User: The target is a bacterial Rrf2 family transcriptional regulator.

Target sequence: MKISAQEEYGLRILIRIAGCKSATGMSIPQLSEAEGLSQTYVAKLTRLMRIEGFINSTPGNKGGYVLARPAETIVINQVLKALGGTMFDKEFCGFHAGNMNLCTHSVDCSARSLWQLIQYTLDQMLDKVTLHDLVNTEKESGKILASKFFI

Starting binder: QYYSEEEDEQEFRSIARDLRYALEYAEEARRSGSSASEEEEAAAFDREEIIEIFAELAAVRRRIGASGSELFDEVDRVYEELLDQLADYLRSSQ

Predicted starting complex, target first:
């Protein structure tokens, strides 16, 4: 299981925007410098997040991006799905099918039940995490996440 | 859903910015002639994405024009500049 580069960098950019106190937000050059990403890659990620309703542009020739809604209302599972989709979706077996382009158990597959359980478990966990939980130091975010899952 | 003139201008400028980054990157890669790394390829806007961005730009321009906004002349000037760059891109990429 891997988090894609687009998911990782998209989330990091969103956290940066959420942590910015300026009313004009963060610009593409500022985000590029902060994350060590090319300006075109930042533009691609910010465009995706704007279309998905997580950020809005701000006024000005060199305008930046701000959150479209409060960080407490931005669920991380929704962000990750917008950036990279579902890890174990119905197409997963299609990509790993054998020589006949079909899983040999396409109708009844015990491995598919395992993947569905894993995806359900990830969804249950990530649906409880908000962007607000991540706009902190690594230590503080770790404490917040632990409190939500390990009480 | 109703947009203010300021919201429409902001949307237009955001889309124009995306398109500029995409076209400038494509032009720079073409001039250099070097092979892109896997990360650079993942970062690049492809031809279909660039066309989609331009379609969004055109739609917002039409909305600004229909409203009778004082901003239309400036918006149209930027639009025409980017249309010229898009045309060059499409000729060079196909």
């Amino acid at each position: 299981m891997k988090i894609s580069a687009q998911e990782e960098y998209g989330l990091r950019i969103l956290i940066r925007i959420a942590g910015c106190k300026s009313a004009t937000g963060m610009s593409i050059p500022q985000l590029s410098e902060a994350e060590g990403l090319s300006q075109t890659y930042v533009a691609k990620l910010t465009r995706l997040m704007r279309i998905e309703g997580f950020i809005n542009s701000t006024p000005g020739n060199k305008g930046g991006y701000v959150l479209a809604r409060p960080a407490e209302t931005i669920v991380i599972n929704q962000v990750l799905k917008a950036l990279g989709g579902t890890m174990f979706d119905k197409e997963f077996c299609g990509f790993h099918a054998g020589n006949m382009n079909l899983c040999t158990h396409s109708v009844d597959c015990s491995a598919r039940s395992l993947w569905q359980l894993i995806q359900y478990t990830l969804d249950q966990m990530l649906d409880k995490v908000t962007l607000h939980d991540l706009v902190n130091t690594e230590k503080e975010s770790g404490k917040i996440l632990a409190s939500k899952f390990f009480i | 859903q109703y947009y203010s003139e300021e919201e429409d201008e902001q949307e237009f400028r955001s889309i124009a910015r995306d398109l500029r980054y995409a076209l400038e990157y494509a032009e720079e890669a073409r001039r250099s002639g070097s092979s892109a790394s896997e990360e650079e390829e993942a970062a690049a806007f492809d031809r279909e994405e660039i066309i989609e961005i331009f379609a969004e730009l055109a739609a917002v321009r039409r909305r600004i024009g229909a409203s009778g906004s004082e901003l239309f002349d400036e918006v149209d000037r930027v639009y025409e500049e980017l249309l010229d760059q898009l045309a060059d891109y499409l000729r060079s990429s196909q």

All structures and outcomes here are predictions, with no binding measurements behind them.

The first candidate is Arg17Glu. In binder helix 1, Arg17 packs against target Ile28 and hydrogen-bonds to target Tyr65. How does the edit affect complex formation?

Expert: Complex formation is predicted to be essentially unaffected, so the starting design remains the running best. Glu17 keeps the Ile28 contact but loses the hydrogen bond, which suggests that bond contributes little.

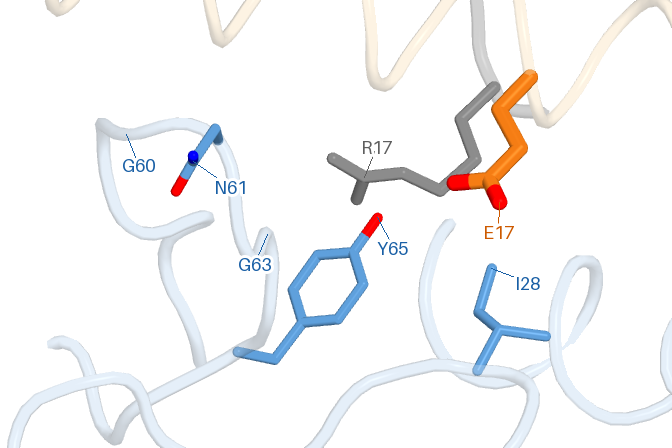
Arg17Glu beside target Ile28 and Tyr65, with the old side chain gray, the new one orange and target residues blue. Only one of the repeated predictions is pictured each time, with dashes for its possible hydrogen bonds; a bond that most other predictions lack is treated as absent in the text.

User: What is the expected effect of Arg17Val+Tyr25Arg? Besides the Arg17 contacts, this involves Tyr25, farther along helix 1, which rests on target Thr40.

Expert: It is expected to diminish binding, and no reliable pose emerges. Valine may be too short to reach Ile28, or arginine may poorly replace the ring on Thr40, but neither edit is isolated.

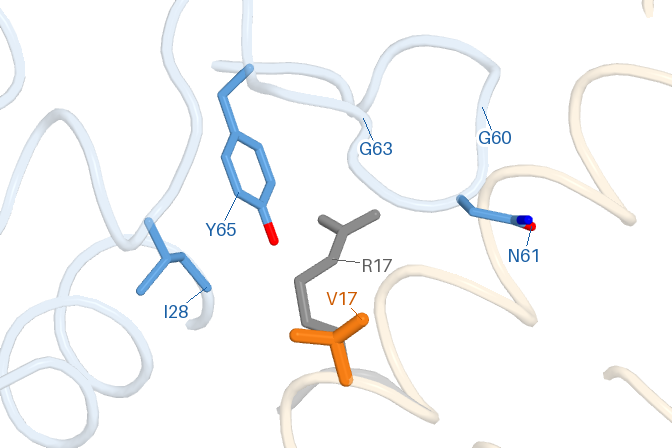
Arg17Val near target Ile28 and Tyr65, with the variant superimposed on the earlier pose.

User: Ala29 in helix 1 has no stable target contact. Is Ala29Leu an improvement over the running best?

Expert: No, it is predicted to be on par. Leucine also stays clear of the target, so its extra hydrophobic surface probably goes unused.

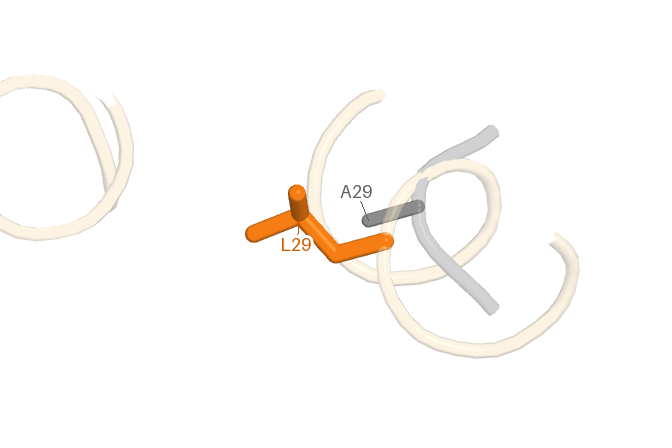
Ala29Leu, with no target residue close enough to draw.

User: In the loop after helix 2, the binder's Ala44 backbone hydrogen-bonds to target Lys44, and Phe45 packs against target Ala43 and Lys44. Would Ala44Asp+Phe45Tyr be worth keeping?

Expert: No, predicted binding declines, and the pose becomes uncertain. Both edits add polar groups that may be costly to bury, though their effects cannot be separated.

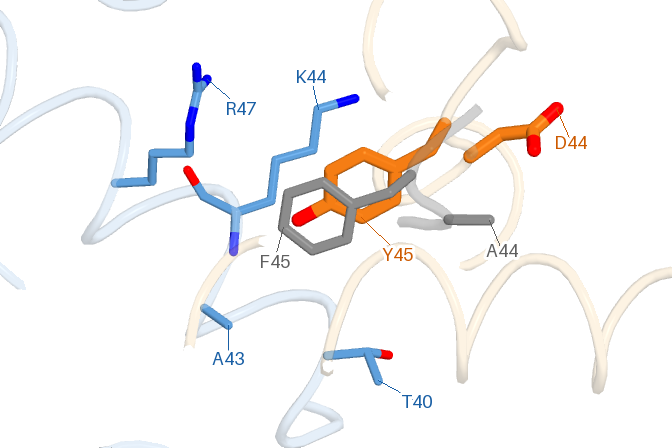
Ala44Asp+Phe45Tyr near target Thr40, Ala43, Lys44 and Arg47.

User: Tyr21 in helix 1 lies against target Ile28, Gln39 and Ala43, and hydrogen-bonds to Gln39. What does Tyr21Leu do to complex formation?

Expert: The prediction is about the same, and the running best stands. Leucine retains only the packing against Gln39. The contacts do not explain why losing the rest costs so little.

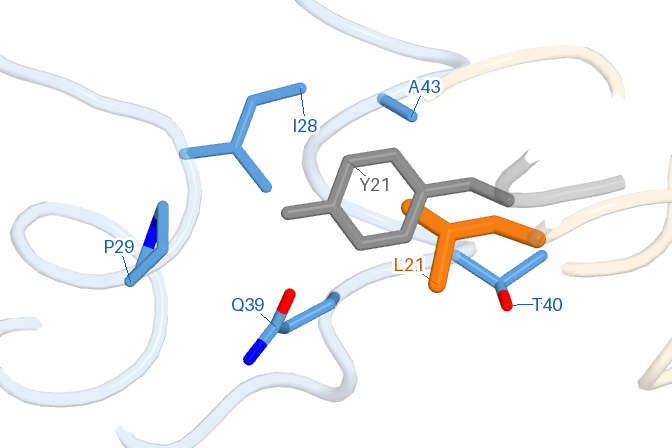
Tyr21Leu among target Ile28, Gln39, Thr40 and Ala43.

User: Gln10 in helix 1 makes a backbone hydrogen bond with target Ser57 and touches target Pro59. What should Gln10Asn do to binding?

Expert: It is expected to enhance binding and becomes the running best. Asn10 keeps the same contacts, while binder Tyr21 gains one with target Thr40. A shorter side chain may let the helix settle more closely against the target.

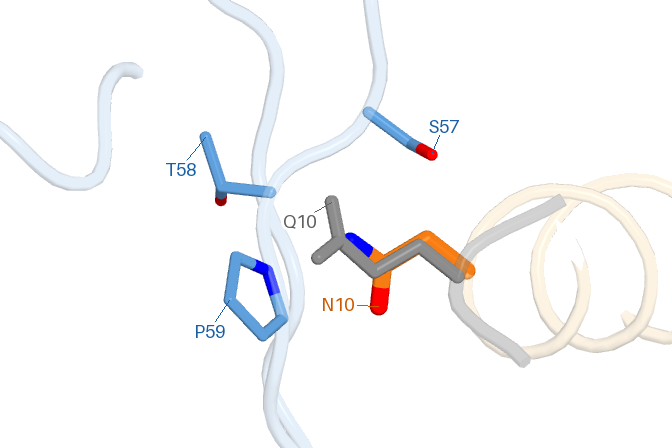
Gln10Asn beside target Ser57, Thr58 and Pro59.

User: In helix 1, Glu7 has no lasting target contact, while Ser14 hydrogen-bonds to target Arg50 and Tyr65. Does Glu7Arg+Ser14Thr improve on the running best?

Expert: Yes, a large predicted improvement, and both edits are carried forward. Thr14 packs against target Arg50 and Ser57 and hydrogen-bonds to Ser57, while binder Asn10 now bonds to the Ser57 backbone. Threonine's added methyl plausibly fills space while the hydroxyl stays available. Arg7 makes no steady contact, but its share of the gain cannot be separated.

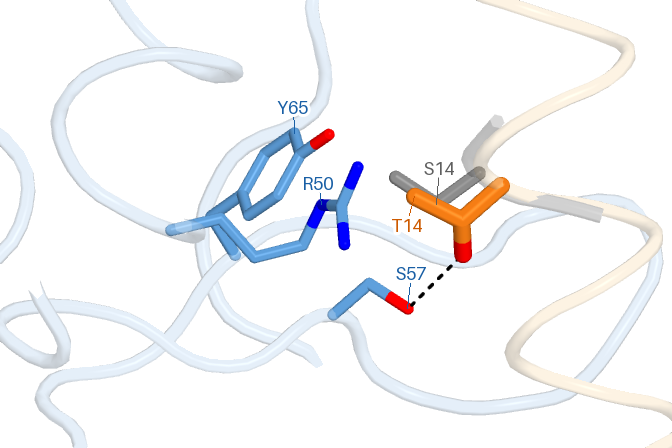
Ser14Thr with target Arg50, Ser57 and Tyr65.

User: Phe45 now rests on target Thr40 and Lys44, and Glu56 in helix 3 forms a salt bridge with target Arg47. Is Phe45Met+Glu56Met worth adopting?

Expert: No, predicted binding falls sharply. Met45 touches only Lys44, Met56 merely grazes Arg47, and binder Glu49 loses its salt bridge to Lys44. Losing the ring, the charge pairing or both could be responsible.

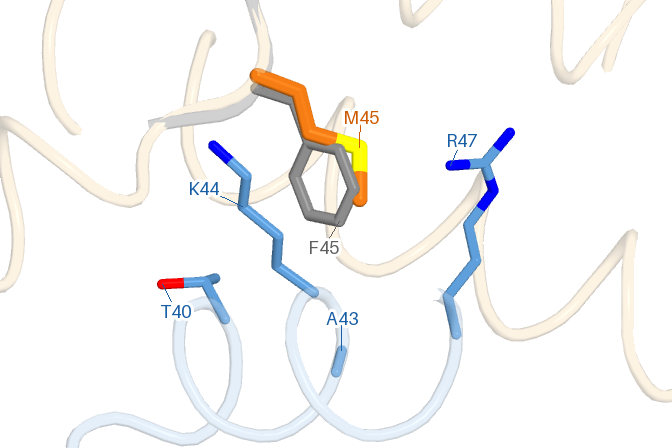
Phe45Met near target Thr40, Ala43, Lys44 and Arg47.

User: How does Phe45Gln, replacing that same ring on target Thr40 and Lys44, affect complex formation?

Expert: Complex formation is predicted to be disfavoured. Gln45 finds no steady partner, binder Ala43 and Ala44 let go of target Tyr41 and Lys44, and binder Glu24 and Glu28 meet target Thr40. This rearrangement suggests that the phenyl ring holds the loop in place.

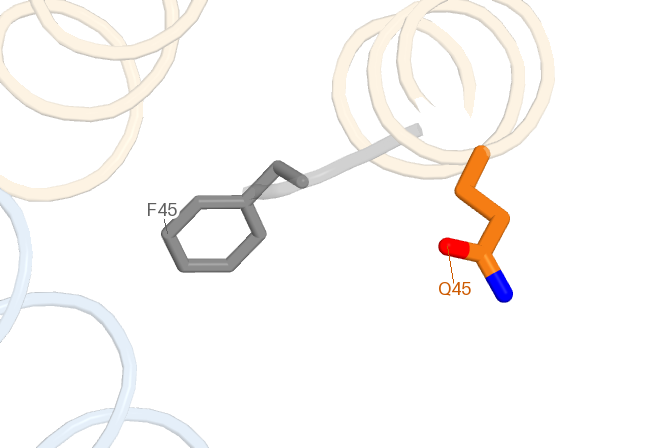
Phe45Gln with the old binder superimposed on the new pose and no target residue close enough to draw.

User: Tyr21 currently packs against target Ile28, Gln39, Thr40 and Ala43, with its hydrogen bond to Gln39. What is expected of Tyr21Phe?

Expert: It is expected to diminish binding. Phe21 loses the hydrogen bond and the Thr40 contact, and binder Asp18 stops packing against target Arg47. Since leucine also lacks a hydroxyl and was tolerated earlier, the bond alone is an incomplete explanation. Perhaps a rigid ring fits well here only with that polar attachment.

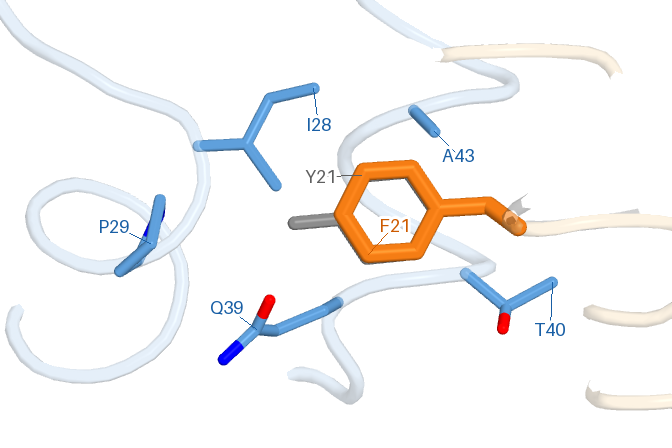
Tyr21Phe among target Ile28, Gln39, Thr40 and Ala43.

User: The binder's Ala43, in helix 2, touches target Tyr41. Is Ala43Gln better than the running best?

Expert: Yes, it is a predicted improvement and becomes the running best. Gln43 still packs against Tyr41, and its longer side chain may cover more of the ring. The contacts leave the gain unclear, since binder Arg17 and Tyr21 also lose their packing against target Ile28 and Thr40, respectively.

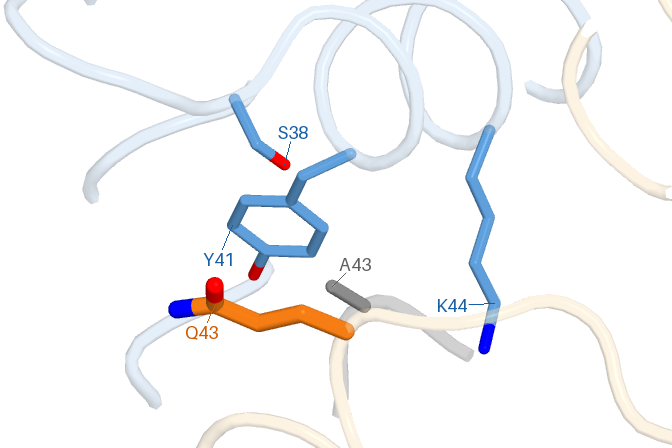
Ala43Gln near target Ser38, Tyr41 and Lys44.

User: Arg17 now only hydrogen-bonds to target Tyr65. Would Arg17Glu be worth keeping in this background?

Expert: Not especially; predicted binding barely changes. Glu17 just brushes target Ile28 and Tyr65. Binder Asp18 gains a salt bridge with target Arg47, while Tyr21 loses its bond to target Gln39, so the changes may offset each other.

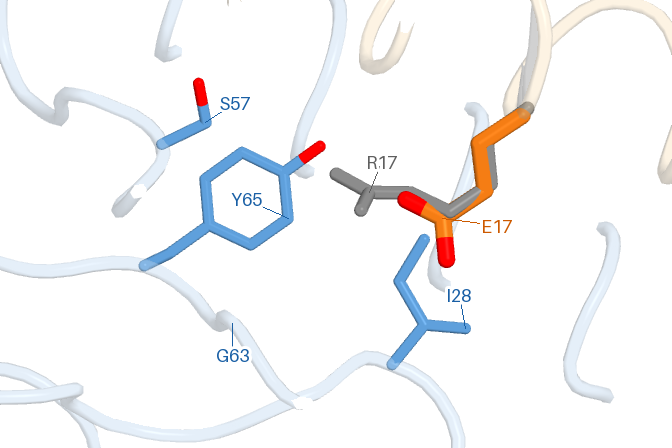
Arg17Glu near target Ile28, Ser57 and Tyr65.

User: Asn10 hydrogen-bonds to the backbone of target Ser57 and lies against target Pro59. How does Asn10Leu affect complex formation?

Expert: It is predicted to make little difference, so Asn10 stays. Leu10 gives up the hydrogen bond and packs against target Thr58 and Pro59. Leucine and asparagine have similar reach, so size may matter more than polarity here.

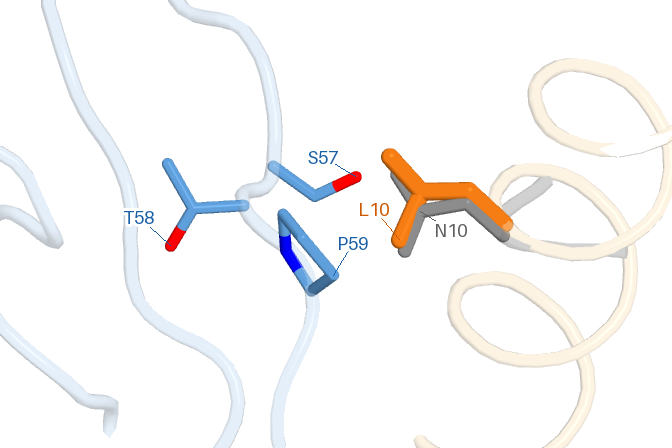
Asn10Leu beside target Ser57, Thr58 and Pro59.

User: What is the expected effect of Arg17Glu+Glu24Arg? Arg17 bonds to target Tyr65, and Glu24 in helix 1 has no regular partner on the target.

Expert: No appreciable effect is expected. Glu17 again skims Ile28 and Tyr65, Arg24 hydrogen-bonds to target Gln39, and binder Arg13 bonds to the backbone of target Thr58. Such bonds may do little more than replace bonds to water.

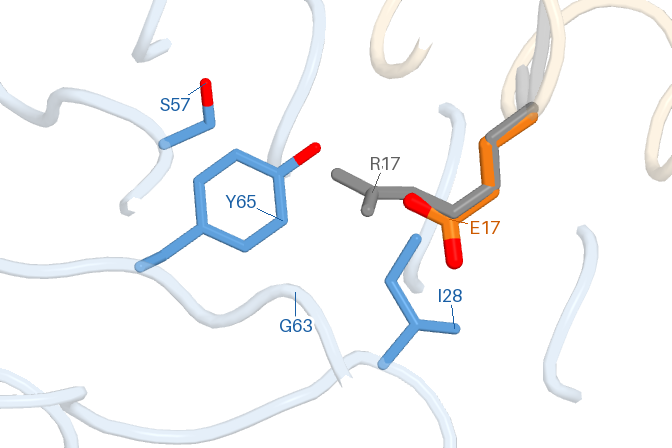
Arg17Glu with target Ile28, Ser57 and Tyr65.

User: Neither Tyr2 in helix 1 nor Glu80 in helix 4 steadily touches the target. Is Tyr2Glu+Glu80Arg an improvement?

Expert: No, it is modelled as on par with the running best. Both new residues remain away from the interface, which probably explains the indifference.

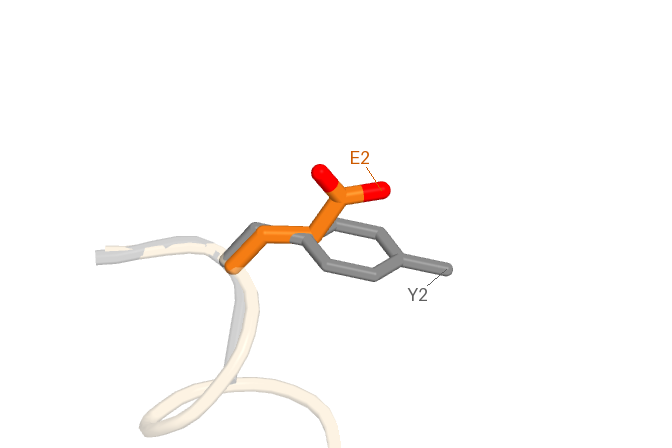
Tyr2Glu, with no target residue near enough to draw.

User: Phe45 now packs against target Thr40, Ala43, Lys44 and Arg47. Would Phe45Met alone be worth keeping?

Expert: No, predicted binding declines steeply. Met45 reaches only Ala43 and Lys44, and binder Asp18 and Tyr21 lose their Arg47 packing and Gln39 hydrogen bond, respectively. Hydrophobicity alone seems insufficient, as a flexible chain covers this patch less well than a flat ring. This edit could account for much of the drop with Phe45Met+Glu56Met.

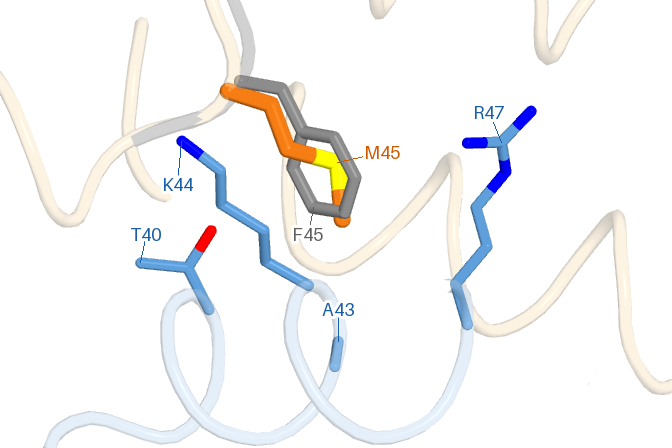
Phe45Met against target Thr40, Ala43, Lys44 and Arg47.

User: Glu52 in helix 3 makes only glancing contact with target Arg47. What does Glu52Arg do to complex formation?

Expert: Complex formation is predicted to be largely unchanged, and the running best stands. Arg52 brings a positive charge close to Arg47, but at the interface edge, water may screen the repulsion.

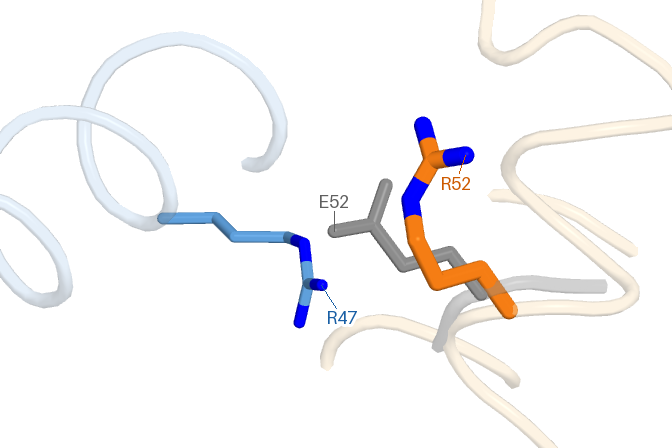
Glu52Arg beside target Arg47.

User: Which design is best overall, and what does this target want from a binder?

Expert: The best carries Glu7Arg+Gln10Asn+Ser14Thr+Ala43Gln. It is predicted to bind far better than the starting design, with a confidently modelled interface.

Final sequence: QYYSEERDENEFRTIARDLRYALEYAEEARRSGSSASEEEEAQAFDREEIIEIFAELAAVRRRIGASGSELFDEVDRVYEELLDQLADYLRSSQ

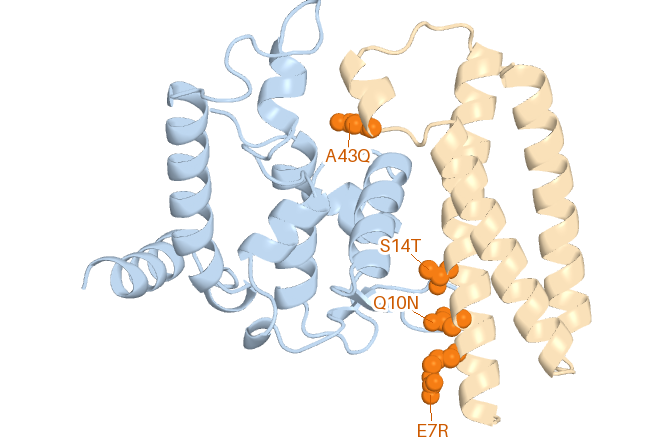
The final complex, with the target pale blue, the binder pale orange and side chains changed from the start as orange spheres.

The predictions favor phenylalanine at binder position 45, spanning target Thr40, Ala43, Lys44 and Arg47. Nearby, they favor glutamine over alanine at position 43, against target Tyr41. Along helix 1, they favor a mid-sized residue such as asparagine at 10 beside target Pro59, threonine at 14 against target Arg50 and Ser57 (tested only with Arg7), and tyrosine at 21 by target Gln39, where leucine was tolerated.

The best model also sets binder Tyr25 on target Thr40 and Ile53 on target Arg47. Binder Asp18, Glu49 and Glu56 pair with target Arg50, Lys44 and Arg47, respectively. These acids suit the basic surface, though none of these supporting residues was edited alone.

Charge reversals at binder positions 17 and 52 change little. The predictions argue against methionine or glutamine at 45, phenylalanine at 21, and the combinations Arg17Val+Tyr25Arg and Ala44Asp+Phe45Tyr.